Redesigning a nanobody against a DUF4339 domain-containing protein

Target, a DUF4339 domain-containing protein from Erysipelotrichaceae: MDAGSEKIWYYMKNDGSRDKYGPYSDKELSNLISKGILDGNDWIWMPDLSQWMKIGNTIYSFYLTESSEFENDFNI

Starting nanobody (numbered sequentially, not by an antibody scheme): QVQLQESGGGLVQPGGSLRLSCAASGSSRTPSIMGWYRQDPGKGRELVALISKDGMTKYAGSVKGRFTISRDNAKNTVYLEMSSLKPEDTAVYYCNAIVLISSTRARRFWGQGTQVTVSS

Predicted starting complex, target first:
């Protein structure tokens, strides 16, 4: 399946550096969030978006929750 | 404590429509994500739809094109417009909210559930 395997995501830390990192797949991005490397104040972007989005306001904030039986919900 | 109050469930014939609502109370923060899961007796809950504060959505494949999720951030309320309902949509529908506790942590809350029955 192609969905979620394409490397399309970039991030910037909310630390003033403005360094851009990427590209990452959906799974790589979610892992960065669940491992605490990225948090809700950090920014993400992909080519289809007109501007950077704060993780805490996006669907990817899902990964700031503890792992549970619903972990695979996001891949549907 | 965050409390979720669902409404709008009921009995409907195949091909019919229903609108579910869920209001979150007890939180000073607008939930980062609100959404709906559903469950048949004896089975686990499955995702139906999620919507983030910025309006990003995610749908289960079985409901795409038939269900529409939306939210009113000022009222901390999420809606599910269900159309073209099928017998396999019969389930208890649970409201879900994810609320940021800090920049690094979020907590998940559940409603009590509302029954949707699609039957002739």
């Amino acid at each position: 399946m192609d969905a979620g395997s394409e490397k399309i995501w970039y991030y910037m830390k909310n630390d003033g550096s403005r360094d851009k990192y990427g590209p990452y797949s959906d799974k790589e991005l979610s892992n960065l969030i669940s491992k605490g490397i990225l948090d809700g104040n950090d920014w993400i972007w992909m080519p289809d978006l007109s501007q950077w989005m704060k993780i805490g306001n996006t669907i990817y904030s899902f990964y700031l929750t503890e792992s549970s039986e619903f972990e695979n919900d996001f891949n549907i | 404590q965050v409390q979720l109050q669902e409404s709008g469930g009921g009995l409907v014939q195949p091909g019919g429509s229903l609108r579910l609502s869920c209001a979150a109370s007890g939180s000073s923060r607008t939930p980062s994500i609100m959404g709906w899961y559903r469950q048949d007796p004896g089975k686990g809950r499955e995702l139906v739809a999620l919507i983030s504060k910025d309006g990003m959505t995610k749908y289960a494949g079985s409901v795409k094109g038939r269900f529409t999720i939306s939210r009113d951030n000022a009222k901390n309320t999420v809606y599910l417009e269900m159309s073209s309902l099928k017998p396999e949509d019969t389930a208890v529908y649970y409201c879900n909210a994810i609320v940021l506790i800090s920049s690094t942590r979020a907590r998940r809350f559940w409603g009590q559930g509302t029954q949707v029955t699609v039957s002739s």

All structures and effects on binding here are computed estimates, and none has been measured.

1. The first candidate is M56Y in the binder's CDR2, where methionine rests against target M53, T58 and I59. Modelled with the target, the variant is seemingly a far weaker binder than the starting design. No reliable pose emerges. A flexible methionine may fit this patch in a way that a rigid ring cannot.

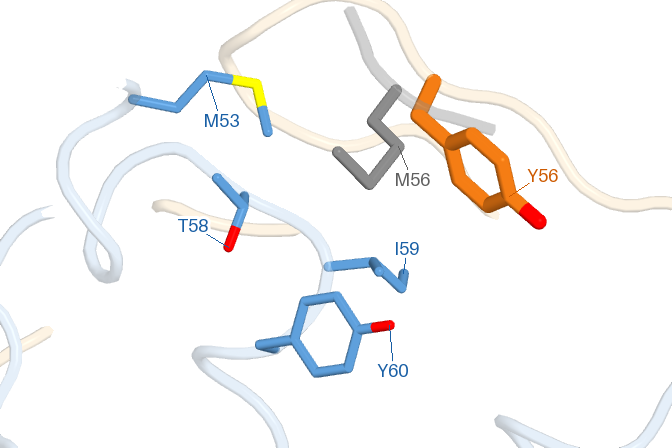
M56Y near target M53, T58, I59 and Y60, with the old side chain gray, the new one orange and target residues blue. These views use one predicted model apiece and draw its polar contacts as dashes; the text goes by what most predictions agree on, which may be fewer bonds.

2. Binder I51 in CDR2, which only grazes target I59, is altered by I51W. The predicted grip loosens greatly, and the complex becomes uncertain. So slight a contact hardly explains this. Position 51 usually points into a nanobody's core, so tryptophan may distort the loop's support.

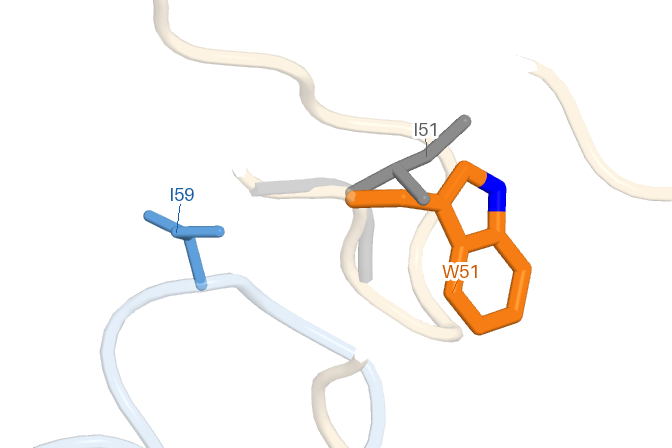
I51W overlaid on the earlier pose, beside target I59.

3. Next come L50F, Y59A and A106P. Binder L50 lies against target I59 and F74, and binder Y59 brushes target I76. In CDR3, A106 touches target L64 and T65, making a backbone hydrogen bond with L64. The set is predicted to be strongly affinity-reducing, with no trustworthy pose. Proline cannot donate a backbone hydrogen bond, though any of the three could be responsible.

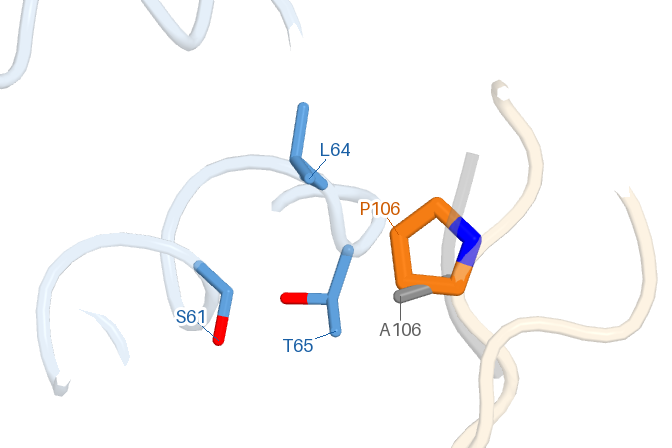
A106P overlaid on the earlier pose, near target S61, L64 and T65.

4. A106R replaces that same small CDR3 residue beside target L64 and T65. With it applied, predicted binding is enhanced, and this becomes the best design so far. The pose shifts. R106 forms a salt bridge with target E66, hydrogen-bonds to the backbone of F62 and L64, and pairs its own backbone with T65 and S67. Binder L50, L100 and S103 gain contacts with target F62, L64 and N41 respectively, while binder I98 leaves target T65. Arginine probably suits this acidic loop because it offers both positive charge and several hydrogen-bond donors.

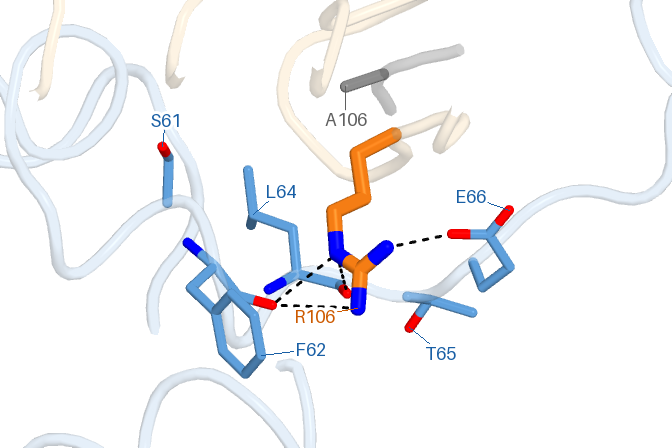
A106R with target S61, F62, L64, T65 and E66.

5. This candidate combines R29Q, L100P and R106T. Binder R29 in CDR1 skims target N75, L100 in CDR3 meets target G56 and L64, and R106 holds the network just described. The modelled variant appears to bind far more weakly than the best design so far and has no settled pose. Threonine cannot form the salt bridge, and proline may bend CDR3, but their effects cannot be separated.

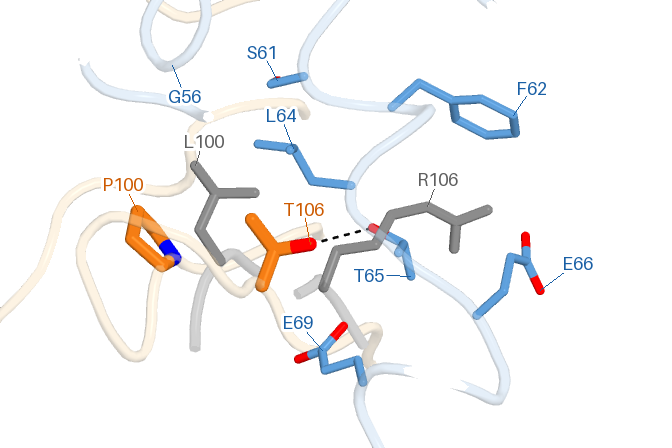
R106T and L100P near target G56, S61, F62, L64, T65 and E66.

6. Binder S52 in CDR2 hydrogen-bonds to the backbone of target N57 and touches T58 and I59. After S52G, the predicted grip is much as it was, and the replacement is not kept. Glycine scarcely reaches those residues, and binder L50 and S103 lose contacts. However, binder K53 gains a backbone hydrogen bond with target N57, and D54 meets target T58, which plausibly offsets the losses.

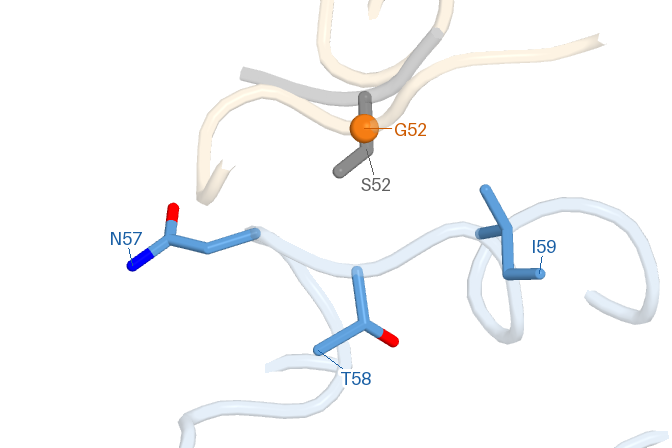
S52G with target N57, T58 and I59.

7. D54Y, M56W and L100Y go in together. Binder D54 shares a backbone hydrogen bond with target N57, M56 covers target M53 and T58 through Y60, and L100 touches target G56 and L64. The prediction is a large loss of affinity, without a dependable pose. Three new rings may crowd the interface, which would fit the result for M56Y.

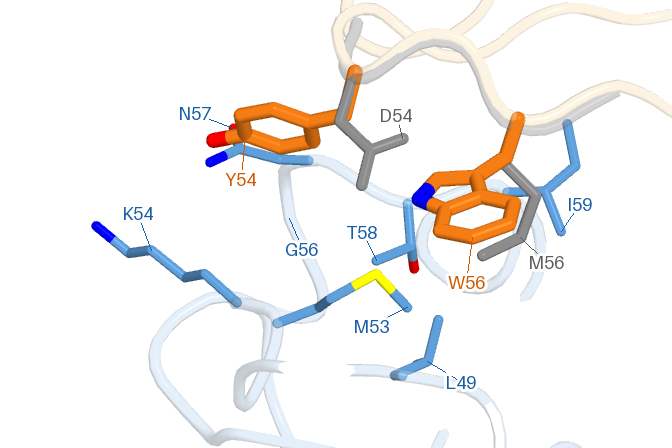
M56W and D54Y overlaid on the earlier pose, near target M53, G56, N57, T58 and I59.

8. Binder S32 in CDR1 hydrogen-bonds to target S61 and the backbone of target G56. With S32N in place, modelled binding is reduced. Asparagine keeps the G56 bond but loses the other. Binder L100 gains contact with target S61, while R108 leaves target F62. Serine's short hydroxyl side chain seems better sized to bridge both partners.

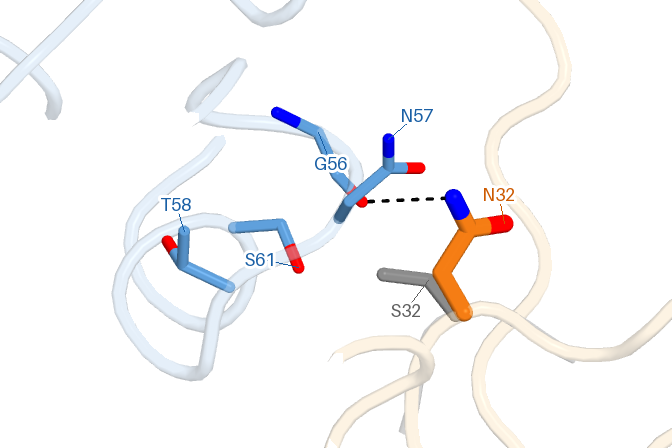
S32N with target G56, N57, T58 and S61.

9. The next replacements are K53R, R105S and R106V. Binder K53 leans on target N57, while R105 and R106 form salt bridges with target E71 and E66 respectively. In the model, this is seemingly a much weaker binder, with no clear placement. Removing two positive charges facing an acidic loop is a likely cause, although K53R is not tested alone.

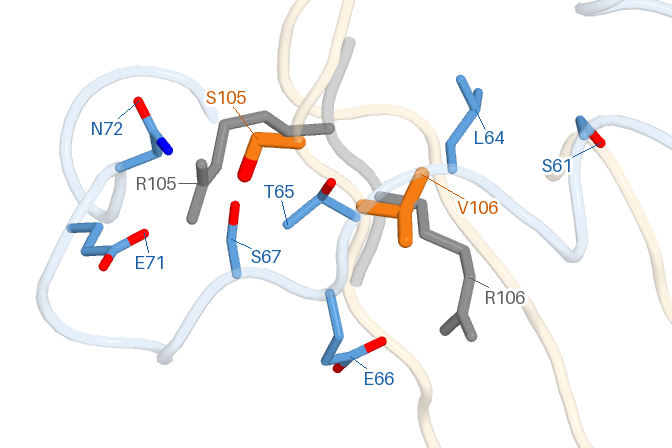
R106V and R105S overlaid on the earlier pose, near target L64, T65, E66, S67 and E71.

10. The binder is altered by I33L, R106K and R107S. Its I33 sits against target I59 and F62, and R106 grips the loop around target E66. R107 touches target E69 and I76 and pairs with D73. The computed hold is far looser, and no credible pose remains. Lysine keeps the charge but has fewer ways to hydrogen-bond than arginine. Losing R107 or reshaping I33 could matter just as much.

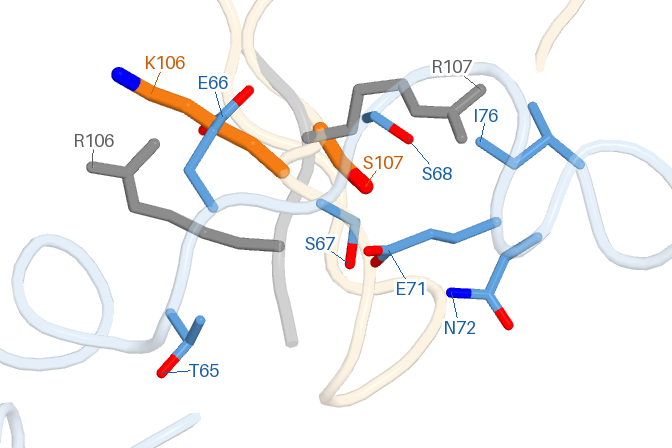
R106K and R107S overlaid on the earlier pose, near target T65, E66, S67, E71 and I76.

11. Here the replacements are S32F, S52E and F109L. Binder S32 bonds to target G56 and S61, S52 bonds to target N57, and F109 in CDR3 grazes target I76. Together they are expected to cut affinity sharply, and the pose is unresolved. Both serine sites may lack room for larger side chains, and glutamate adds negative charge against an acidic target.

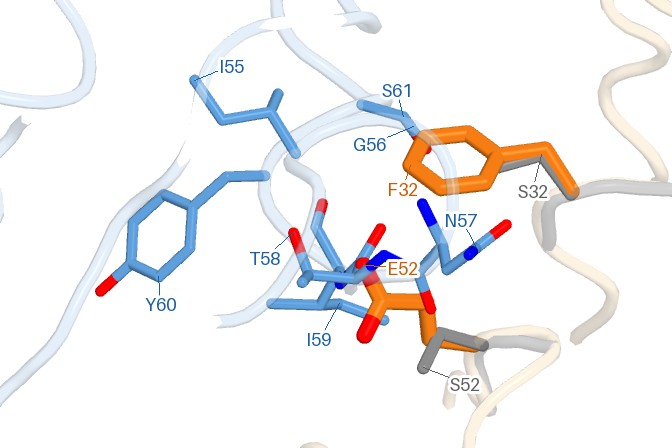
S32F and S52E overlaid on the earlier pose, near target G56, N57, T58, I59 and S61.

12. K53Y and D54N change two binder residues touching target N57. They come with S103H in CDR3, where serine contacts target D39 and N41 and makes a backbone hydrogen bond with G40. With all three applied, predicted binding falls steeply and the pose is unreliable. Added bulk might disturb the close backbone pairings, but no single cause stands out.

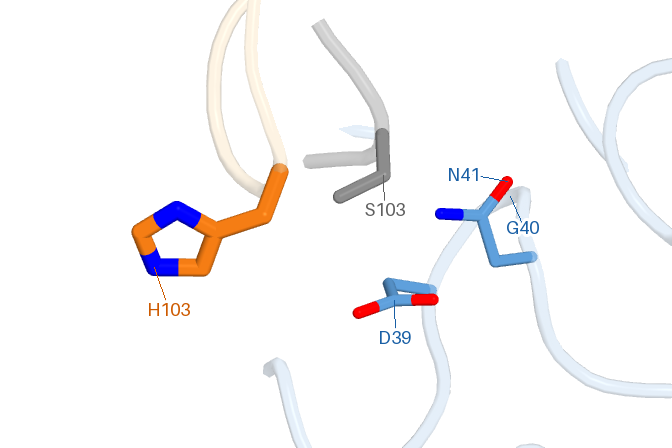
S103H overlaid on the earlier pose, near target D39, G40 and N41.

13. M56Y returns with S103T and R106F. These binder positions face target M53 and T58 through Y60, D39 through N41, and the E66 loop, respectively. The modelled variant looks far weaker as a binder and finds no convincing pose. M56Y has already fared poorly alone, and phenylalanine lacks arginine's charge and side-chain donors, so little can be learned about S103T.

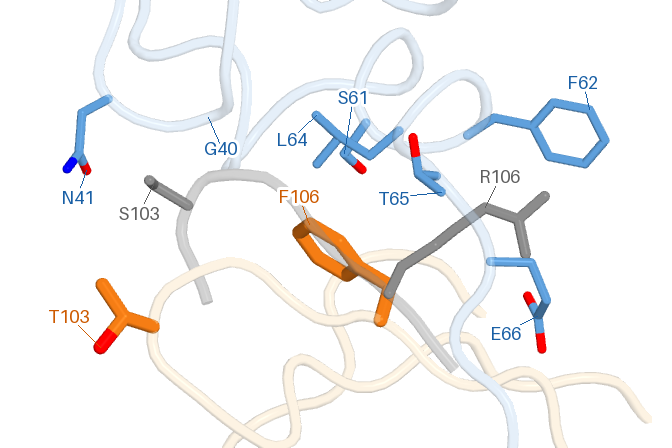
R106F and S103T overlaid on the earlier pose, near target G40, N41, F62, L64 and E66.

14. This candidate carries M56T, S103K and R105Q. Binder M56 covers the patch around target I59, S103 lies along target D39 to N41, and R105 pairs with target E71. The predicted grip slackens greatly, leaving the placement in doubt. Threonine may be too short to stand in for methionine, and glutamine gives up a salt bridge, though neither effect is isolated.

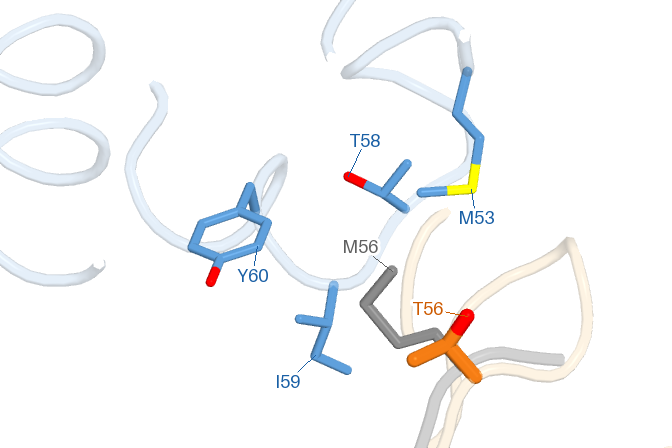
M56T overlaid on the earlier pose, near target M53, T58, I59 and Y60.

15. D54L, S103T and R105L replace binder residues that meet target N57, D39 to N41, and E71, respectively. The computed effect is strongly affinity-reducing, with no firm pose. Leucines probably suit these polar surroundings poorly, although the branching of threonine could also interfere.

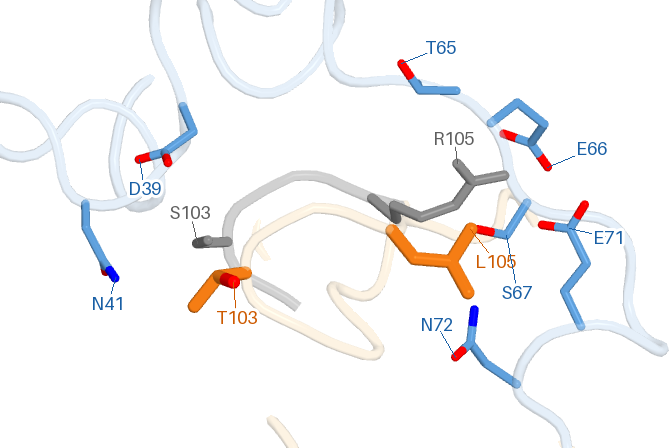
S103T and R105L overlaid on the earlier pose, near target D39, N41, E66 and E71.

16. R105K changes only the binder residue that forms a salt bridge with target E71. With it applied, predicted binding is roughly maintained, and the best design so far keeps its arginine. Lysine preserves the salt bridge, although binder S32 loses its hydrogen bond to target G56. Positive charge seems to be enough at position 105.

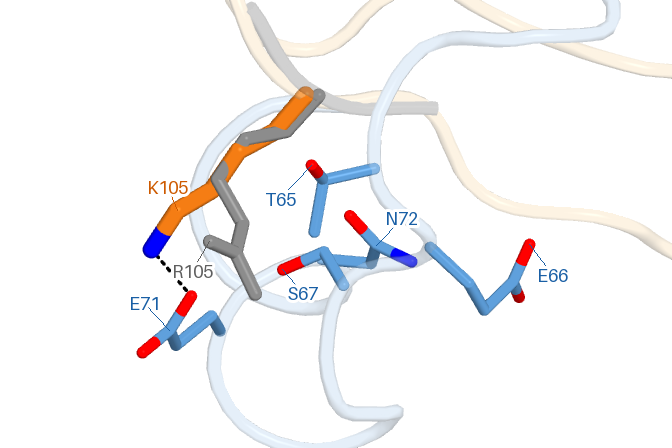
R105K with target T65, E66, S67, E71 and N72.

17. Next are L50M, S52G and I101L. Binder L50 contacts target I59 and F62, S52 bonds to target N57, and I101 in CDR3 touches target I76. Modelled in the complex, the variant is seemingly a stronger binder, and it becomes the best design so far. M50 and L101 retain their predecessors' contacts. G52 makes little contact, while binder K53 again bonds to target N57 and D54 meets T58. With S52G alone, L50 loses I59 and F62, so flexible methionine may preserve that packing as the loop adjusts. Still, no one replacement can take the credit.

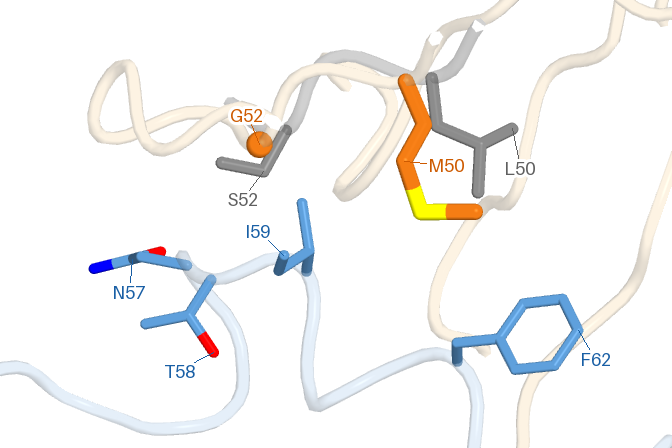
S52G and L50M with target N57, T58, I59 and F62.

18. R106A restores the original alanine in this updated binder, replacing the arginine that engages target F62 and L64 through S67. The predicted grip is far looser, and no reliable pose survives. This single replacement supports the inference that the arginine side chain anchors the current interface.

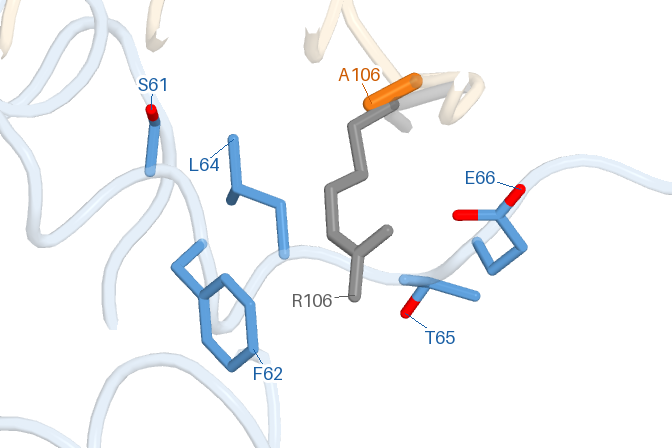
R106A overlaid on the earlier pose, near target S61, F62, L64, T65 and E66.

19. R29Y, S32Y and L100P are combined. Binder R29 brushes target N75 and I76, S32 bonds to target G56 and S61, and L100 touches target G56 and L64. The predicted loss of affinity is large, and the pose is uncertain. Tyrosine may crowd the serine site and proline may distort CDR3, but the causes remain entangled.

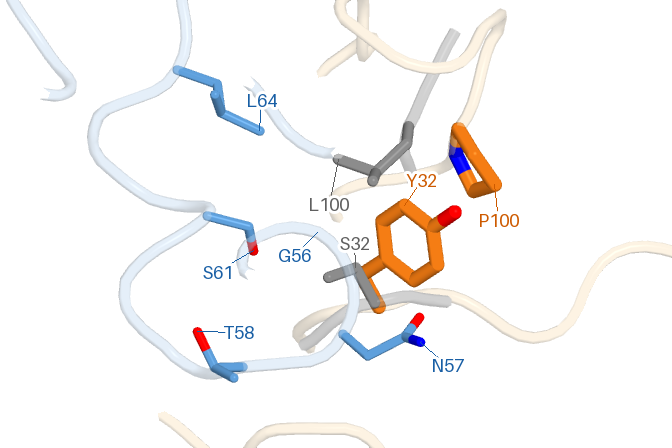
S32Y and L100P near target G56, N57, T58, S61 and L64.

The best design overall is candidate 17, carrying L50M, S52G, I101L and A106R. It is predicted to bind far better than the starting design, with moderate confidence in the modelled interface.

Final sequence: QVQLQESGGGLVQPGGSLRLSCAASGSSRTPSIMGWYRQDPGKGRELVAMIGKDGMTKYAGSVKGRFTISRDNAKNTVYLEMSSLKPEDTAVYYCNAIVLLSSTRRRRFWGQGTQVTVSS

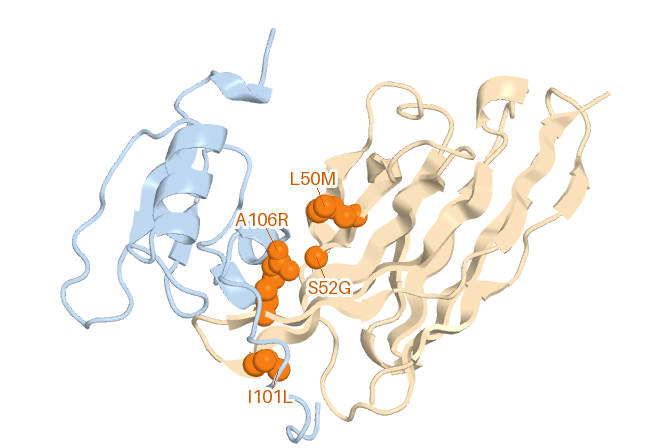
The final complex, with the target pale blue, the binder pale orange and side chains that differ from the start as orange spheres.

The predictions favor arginine at binder position 106 above all, pairing with target E66 and bonding to the nearby backbone. They also favor serine at 32, bridging target G56 and S61, and methionine over tyrosine at 56. In the final model, binder I33, M50, M56 and I98 provide nonpolar cover for the patch around target I59 and F62, and L101 meets target I76. Binder K53 and D54 make backbone bonds with target N57, as S103 does with target G40. Position 52 accepts serine or glycine, and 105 accepts arginine or lysine.

The predictions argue against tryptophan at 51, enlarging S32 and giving up R106. Prolines in CDR3, lost positive charge at 105 or 107, and other added aromatic rings also look risky, though that evidence comes only from combined replacements.